Q: The target is a hemerythrin-like domain-containing protein from Bacteroidota: MSKTLHQFFENDHRQIDLFLKKALKQPGGIELNYYHQFRSRLLRHIKMEEKLLFPTAKKVNPELITELIPKYRLDHGAITALMVPVPTLSLLKVIRYILKKHNIAEEETGGLYEICESLTQGQTQELLEELRATKEVPVHPPNTIPLALEAAKRALLRAGYDYHEIVSIAE

The starting design is a 66-residue minibinder: MTLEEIEERLRLAIKQLKTARGLFMDPGEEDQGEDGNSPAAILLEPFHQVLREMKKELREYLKKNQ

Folding the sequences together gives this model.
């Protein structure tokens, strides 16, 4: 059982990474049950940050968090929008690419989790209890509307990512 | 496309927007800012775009089948 907020969120990242890896394991296709589990775990992870971690840290130091949080929220919005279209190998590779960049920025020394943990250290055990009790977020079927992918690409651009550039370099 | 298929897609777009609102909106925040510039409105715009497209498809269906 994780003893720190940093360890808790990193461990959750590793579980999410595992589901995405399993969804992509099958040559030429996507394993839809692992993709469903990936989306479910990732949406709950975003909820924990948006509804518990960020608000708690913001109460302690609103100016520091206000300058830092907007970029991570743009990433969350882009990632959430990317989970709406019908999944393709290219789409999942873009999601994986963005998550790698996003997760490194959160996990590294001096990164988001270290900052938030320092700001919330007086509440660590209470916050861990709330995080563990966080209810899942509904996972909806992919939307087949062609605009869903185009809308997600716009959300990526706002977060600083170009969908087509990433597809050209992603493995 | 049948009316049932349009209704299913519209219902799905509404559910997806509601879920995103739950993730990104603060208590008491409106998902419409001045010209869509509030923090939540920016994050929700992709979901509103999808919903607007489904409303457009419904309108087009109704014109063709009246």
């Amino acid at each position: 059982m994780s003893k720190t907020l940093h360890q808790f969120f990193e461990n959750d990242h590793r579980q999410i990474d595992l589901f995405l890896k399993k969804a992509l394991k099958q040559p030429g296709g996507i394993e839809l049950n692992y993709y469903h589990q990936f989306r479910s775990r990732l949406l709950r992870h975003i909820k924990m940050e948006e509804k518990l971690l960020f608000p708690t840290a913001k109460k302690v130091n609103p100016e520091l968090i206000t300058e830092l949080i907007p970029k991570y929220r743009l990433d969350h919005g882009a990632i959430t929008a990317l989970m709406v279209p019908v999944p393709t190998l290219s789409l999942l590779k873009v999601i994986r690419y963005i998550l790698k960049k996003h997760n490194i920025a959160e996990e590294e020394t001096g990164g988001l989790y270290e900052i938030c943990e320092s700001l919330t250290q007086g509440q660590t055990q209470e916050l861990l209890e709330e995080l563990r009790a966080t209810k899942e977020v509904p996972v909806h079927p992919p939307n087949t509307i062609p605009l869903a992918l185009e809308a997600a690409k716009r959300a990526l651009l706002r977060a600083g990512y170009d969908y087509h550039e990433i597809v050209s370099i992603a493995e | 496309m049948t009316l049932e298929e349009i209704e299913e897609r519209l219902r799905l777009a509404i559910k997806q927007l509601k879920t995103a609102r739950g993730l990104f909106m603060d208590p008491g925040e409106e998902d419409q800012g001045e010209d869509g510039n509030s923090p939540a409105a920016i994050l929700l715009e992709p979901f509103h775009q999808v919903l607007r497209e489904m409303k457009k498809e419904l309108r087009e269906y109704l014109k063709k089948n009246q």

Where do they meet?

A: The binder's first helix lies along a target loop that includes His140 and Thr144, and reaches the helical surface around Gly77. Its second helix covers the target's Ala81, Ile145 and Ala151, near Arg154 and Arg158. All structures and outcomes here are computed, with nothing measured in an assay. Each design is compared with the parent sequence, meaning the best so far.

Q: The binder's Gln49, in the second helix, rests against target Ala151. If we introduce Gln49→Lys, should we expect the binder to improve?

A: No, expect a steep decline. The prediction finds no reliable placement for this design. A positive charge may be unwelcome so near the target's Arg154.

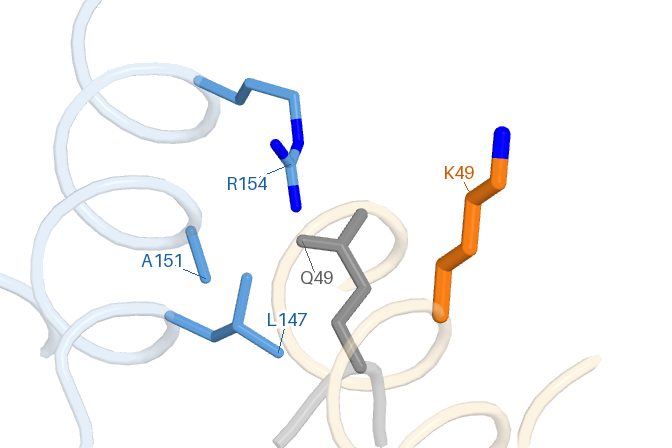
Gln49→Lys is shown with the old side chain in gray, the new one in orange, and target Leu147, Ala151 and Arg154 in blue. Throughout, dashed lines are the polar contacts of just the one model drawn; the text counts only contacts that most of the models share.

Q: At the same contact with target Ala151, is Gln49→Arg likely to make the binder stickier?

A: No, it is predicted to be far less sticky. The arginine sits close to target Arg154, and binder Pro46 loses target Ala81, although binder Glu45 gains a salt bridge to target Arg158. Charge repulsion would account for both replacements of Gln49.

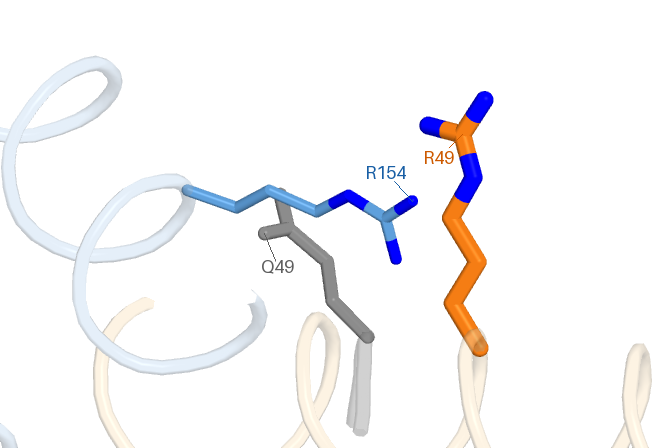
Gln49→Arg appears beside target Arg154, with the old binder laid onto the new pose.

Q: One turn along, binder Glu53 lies against target Ile145 and Leu147. Would Glu53→Leu be considered an affinity-maturing change?

A: No, it sharply erodes predicted affinity. Leucine looks like a natural partner for these greasy neighbours, yet no dependable complex emerges, so there are no contacts to explain the loss.

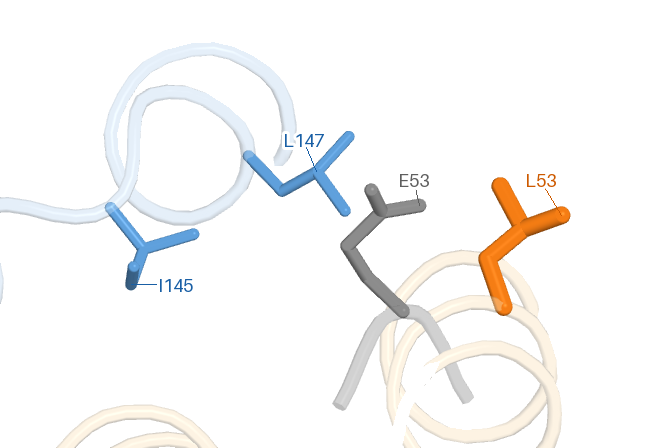
Glu53→Leu is shown with target Ile145 and Leu147.

Q: Met25, in the binder's loop, hydrogen-bonds through its backbone to target Lys51. Would Met25→Lys make the binder better?

A: Probably not; it looks far worse in the prediction, which cannot settle on a bound arrangement. Lysine could offer the same backbone bond, so the trouble may be its charge near the target's own lysine.

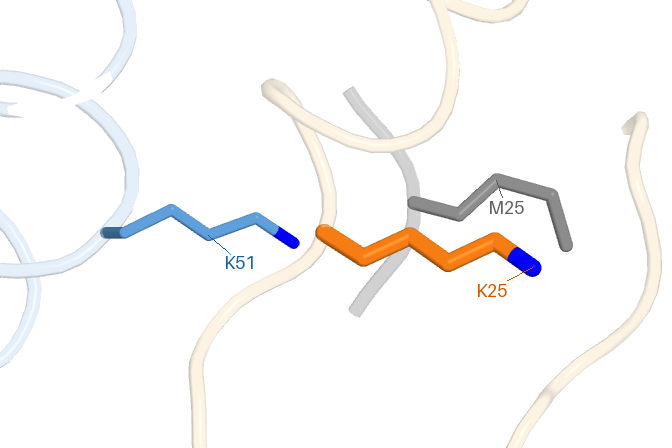
Met25→Lys is shown near target Lys51.

Q: The binder's Leu43, in the second helix, nestles against target Arg73 and Leu74. Would you keep the Leu43→Asp design or drop it?

A: Drop it; predicted binding suffers badly. Aspartate leaves both partners and only grazes target Arg158, which loses its hydrogen bond to the backbone of binder Ile42. A short, charged group probably cannot reproduce leucine's nonpolar packing, even with arginines nearby.

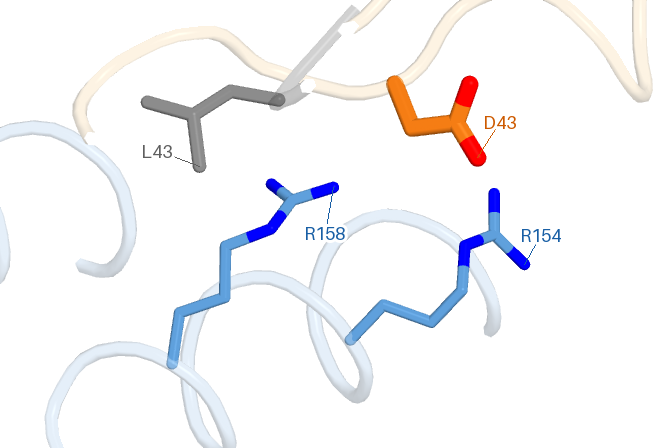
Leu43→Asp appears with target Arg154 and Arg158, the old binder superimposed on the new pose.

Q: In the first helix, binder Gln16 touches target Val84 and His140, and hydrogen-bonds to Asn143 and the backbone of Pro141. Tell me plainly whether Gln16→Arg helps or harms binding.

A: It harms predicted binding severely, leaving no trustworthy docked structure. Glutamine's amide can both donate and accept hydrogen bonds, and the longer, charged arginine presumably fits this niche poorly.

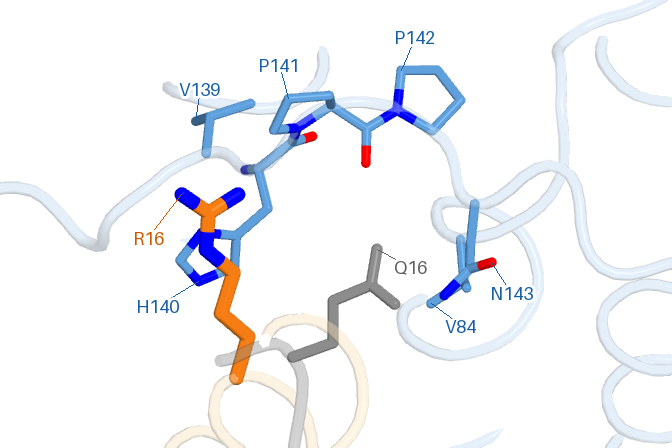
Gln16→Arg is laid onto the earlier design's pose, among target Val84, His140, Pro141 and Asn143.

Q: Earlier in that helix, binder Arg9 hydrogen-bonds to target Thr144. If we introduce Arg9→Asn, should we expect an improvement?

A: No, expect a decline. Asparagine touches target Ile145 but lacks the hydrogen bond, probably because it is too short. Packing also shifts along the binder's second helix, which gains contacts around target Leu147 and Ala151 and loses others at Arg73, Thr80 and Ala81.

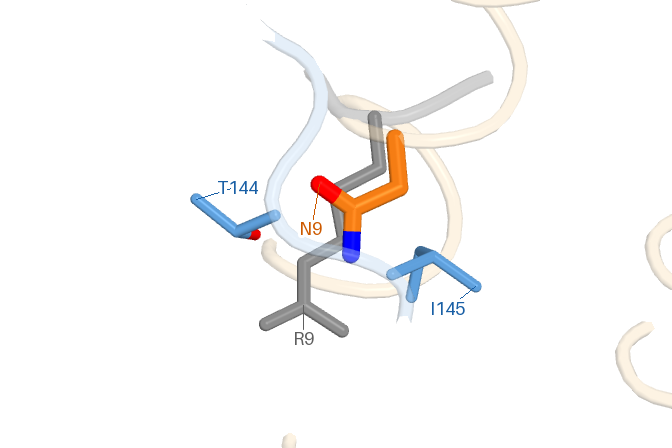
Arg9→Asn is shown beside target Thr144 and Ile145.

Q: Binder Pro46, in the second helix, sits on target Ala81 and Ala151. Is Pro46→Ala likely to make the binder stickier?

A: No, it is expected to be much less sticky. Alanine retains only the Ala151 contact. Binder Asp26 gains a salt bridge to target Lys51, but binder Gln16 and Leu43 lose target Val84 and Arg73, respectively. Proline's compact ring may both fill this spot and set the helix's local shape.

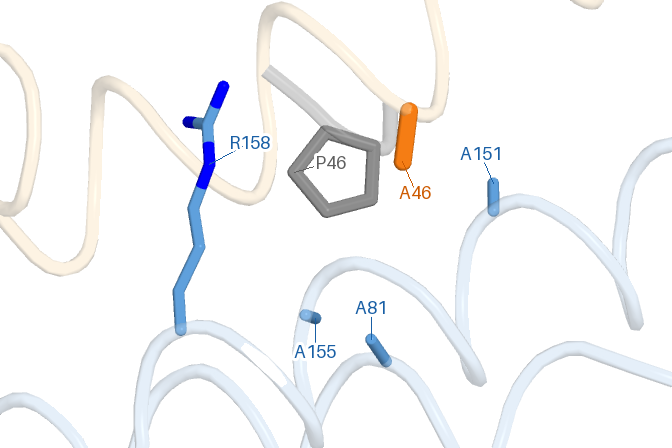
Pro46→Ala is shown with target Ala81, Ala151, Ala155 and Arg158.

Q: Phe24 ends the binder's first helix, touching target Glu50, His76, Gly77 and Thr80 while its backbone bonds to Arg73. Would Phe24→Arg count as affinity-maturing?

A: No, computed affinity falls steeply, and the binder's position becomes uncertain. Having no side chain, target Gly77 probably leaves a hollow that suits a flat ring much better than a flexible, charged chain.

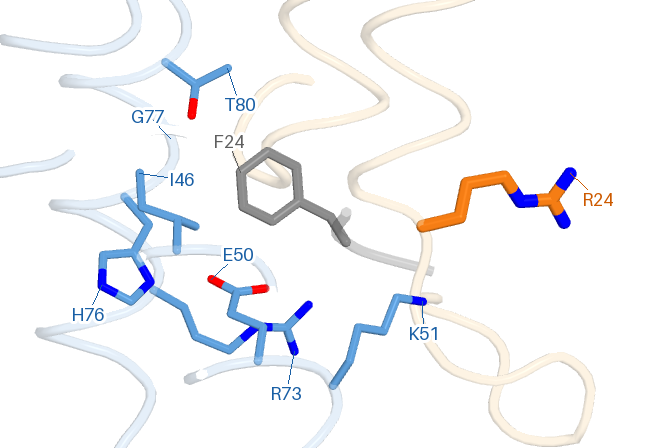
Phe24→Arg appears among target Glu50, Arg73, His76, Gly77 and Thr80.

Q: Back at the binder's proline over target Ala81 and Ala151, would Pro46→Phe make the binder better?

A: Probably not; the modelled design looks worse. The ring reaches target Val84, Leu147, Ala148 and Ala151, and binder Glu45 gains salt bridges to target Arg154 and Arg158. However, binder Arg9 and Ile42 lose hydrogen bonds, and binder Gln16 loses target Val84. The bulk seems to buy local packing at the expense of the wider fit.

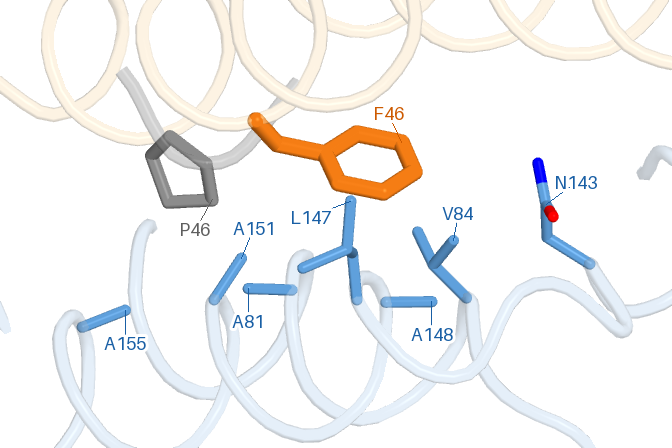
Pro46→Phe is shown with target Ala81, Val84, Leu147, Ala148 and Ala151.

Q: Leu43→Trp puts a large ring where the binder's leucine meets target Arg73 and Leu74. Would you keep it or drop it?

A: Drop it; modelled binding suffers greatly. Tryptophan touches target Arg73 and bonds to its backbone but misses Leu74, while binder Gln16 loses its bond to target Asn143. Aspartate also gives up target Leu74, which suggests that the leucine-to-leucine fit matters.

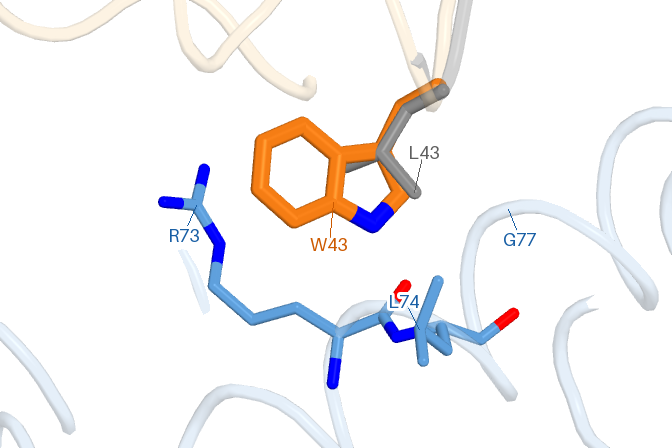
Leu43→Trp is shown beside target Arg73, Leu74 and Gly77.

Q: Phe24→Ser removes the binder's ring from target Glu50, His76, Gly77 and Thr80. Tell me plainly whether it helps or harms.

A: It harms, by a wide predicted margin. Serine makes only a backbone hydrogen bond to target Lys51, and the surrounding contacts rearrange. Together with the arginine design, this points to the aromatic ring as an anchor.

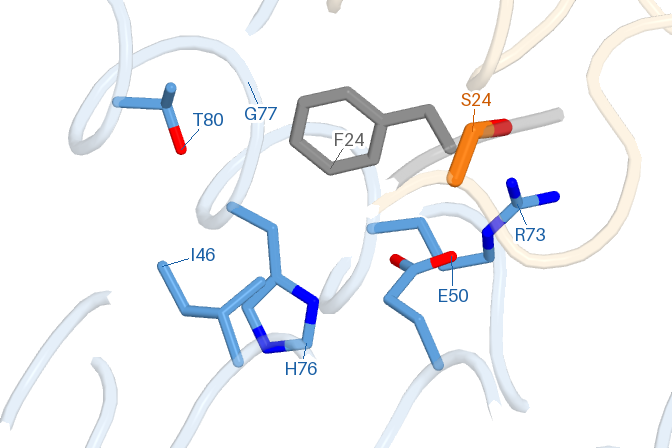
Phe24→Ser appears with target Ile46, Glu50, Arg73, His76, Gly77 and Thr80.

Q: Binder Lys15, in the first helix, leans on target His140 and makes a backbone hydrogen bond to it. If we introduce Lys15→Ala, should we expect the binder to improve?

A: Yes, an improvement is expected, and this design becomes the parent sequence. Alanine keeps both interactions. Binder Glu45 gains a salt bridge to target Arg158, while binder Gln16 and Ile42 lose hydrogen bonds and binder Gln49 leaves target Ala151. These trades do not clearly explain the gain; alanine's preference for helices, or the removal of a positive charge, may contribute.

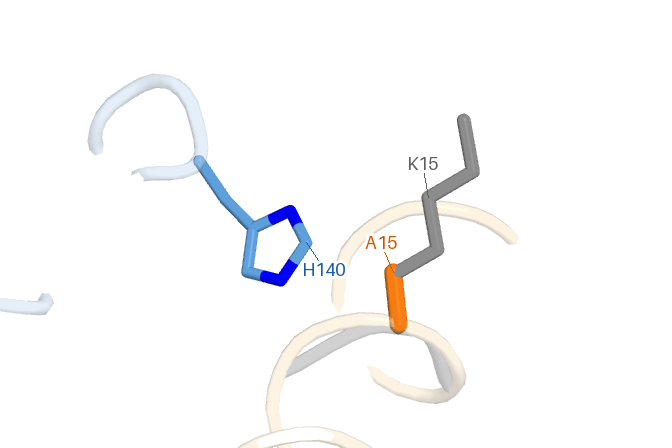
Lys15→Ala is shown against target His140.

Q: In this parent sequence, binder Arg9 still bonds to target Thr144. Is Arg9→Asp likely to make the binder stickier?

A: No, it is predicted to be far less sticky. Aspartate finds no lasting partner, binder Leu12 slips off target His140, and the salt bridge from binder Glu45 disappears. Both short replacements at position 9 fare poorly, so arginine's reach probably matters, and perhaps its charge too.

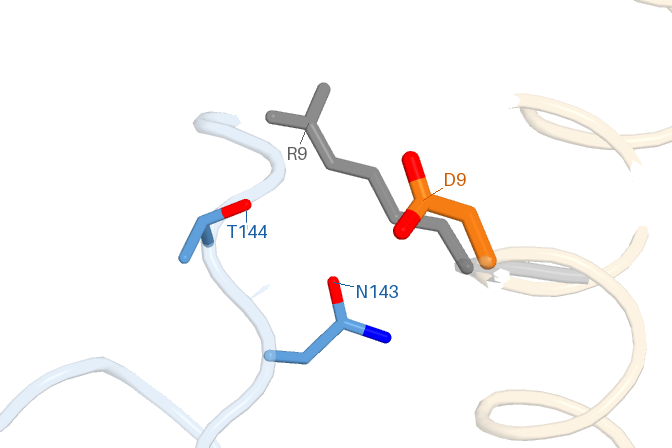
Arg9→Asp is shown near target Asn143 and Thr144.

Q: Binder Glu45, in the second helix, pairs with target Arg158. Would Glu45→Asp be considered an affinity-maturing change?

A: No, predicted affinity stays about flat, so the parent sequence keeps glutamate. Aspartate preserves the salt bridge and lies against the same arginine, while binder Gln16 and Gln49 regain target Asn143 and Ala151. The negative charge seems to serve at either length.

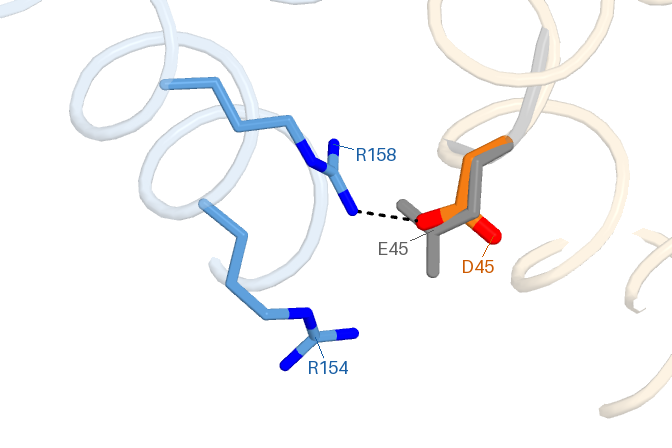
Glu45→Asp is shown with target Arg154 and Arg158.

Q: Binder Leu12, in the first helix, covers target His140, Pro141 and Asn143. Would Leu12→Ala make the binder better?

A: Probably not; it looks essentially unchanged in the prediction and is not carried forward. Alanine just brushes target Pro141 and Asn143. Binder Phe47 gains contact with target Ala81, and binder Leu23 loses target Val137. Despite its contacts, the larger side chain at position 12 apparently contributes little.

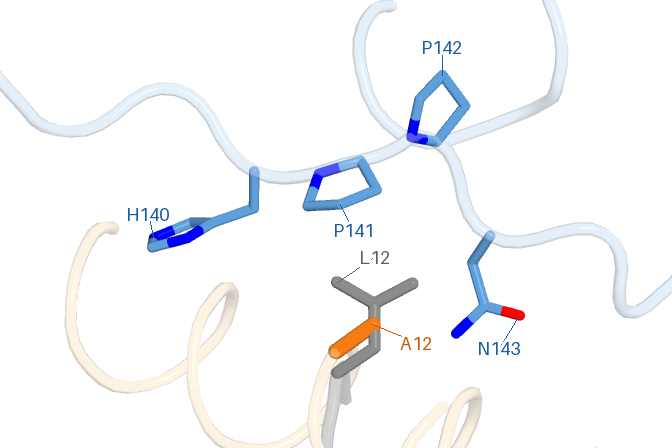
Leu12→Ala appears beside target His140, Pro141, Pro142 and Asn143.

Q: Further along that helix, binder Thr19 hydrogen-bonds to target His140. Would you keep the Thr19→Trp design or drop it?

A: Drop it; predicted binding suffers. Tryptophan touches the target's Leu43, Val139 and His140 and bonds to the backbone of its Pro138. Meanwhile, binder Leu12, Ala15 and Gln16 each lose an interaction with that histidine, suggesting that the big ring disturbs how the helix sits on the loop.

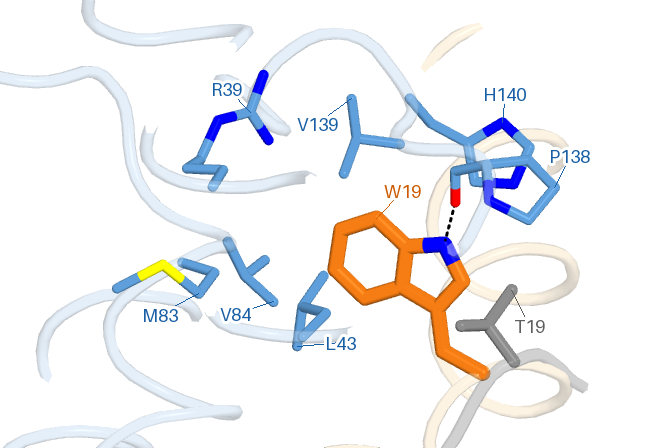
Thr19→Trp is shown among target Leu43, Pro138, Val139 and His140.

Q: Binder Met54, in the second helix, rests on target Ile145. Tell me plainly whether Met54→Ala helps or harms binding.

A: It helps predicted binding and joins the parent sequence. Alanine hardly reaches target Ile145, but binder Arg9 now lies against that residue and adds backbone-mediated hydrogen bonds with target Asn143 and Thr144. Binder Leu12 loses target His140. Removing methionine plausibly gives the arginine room to settle against the loop.

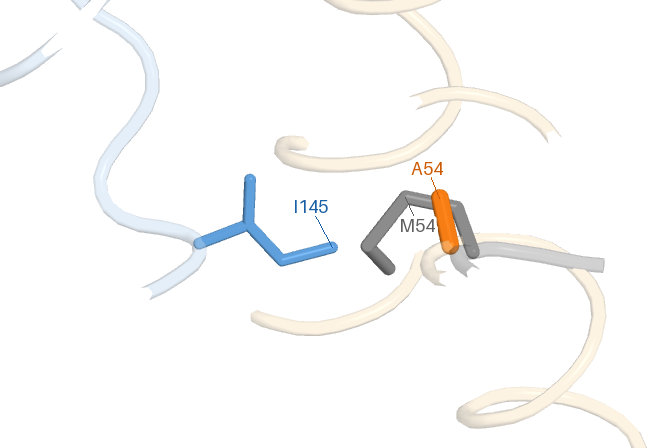
Met54→Ala is shown beside target Ile145.

Q: Which design is best overall?

A: The one carrying Lys15→Ala and Met54→Ala, which has a confidently modelled interface and is predicted to bind far better than the start: MTLEEIEERLRLAIAQLKTARGLFMDPGEEDQGEDGNSPAAILLEPFHQVLREAKKELREYLKKNQ

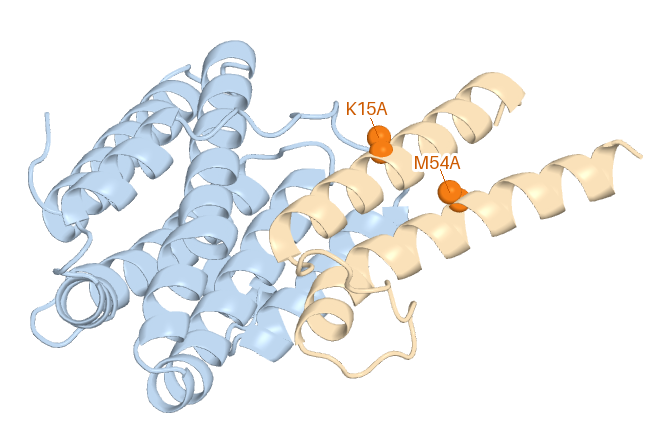
The whole complex is shown with the target in pale blue, the binder in pale orange, and binder Ala15 and Ala54 as orange spheres.

Q: What does this target want from a binder?

A: Along the target's loop, the predictions favor a long arginine at binder position 9, a glutamine amide at 16 and a small hydrogen-bonding threonine at 19. Against its helices, they favor closely fitting nonpolar shapes: the binder's aromatic Phe24, branched Leu43 and compact Pro46. They also favor keeping binder Glu53, a neutral Gln49, which bonds to target Arg154 in the best design, and either acidic residue at 45, facing target Arg158. Alanine is preferred at binder positions 15 and 54 and tolerated at 12.

They disfavor positive charge at binder positions 16, 24, 25 and 49, large rings at 19, 43 and 46, and smaller side chains at 9, 24, 43 and 46. Extra local contacts appear to be worth little when they unsettle the rest of the interface.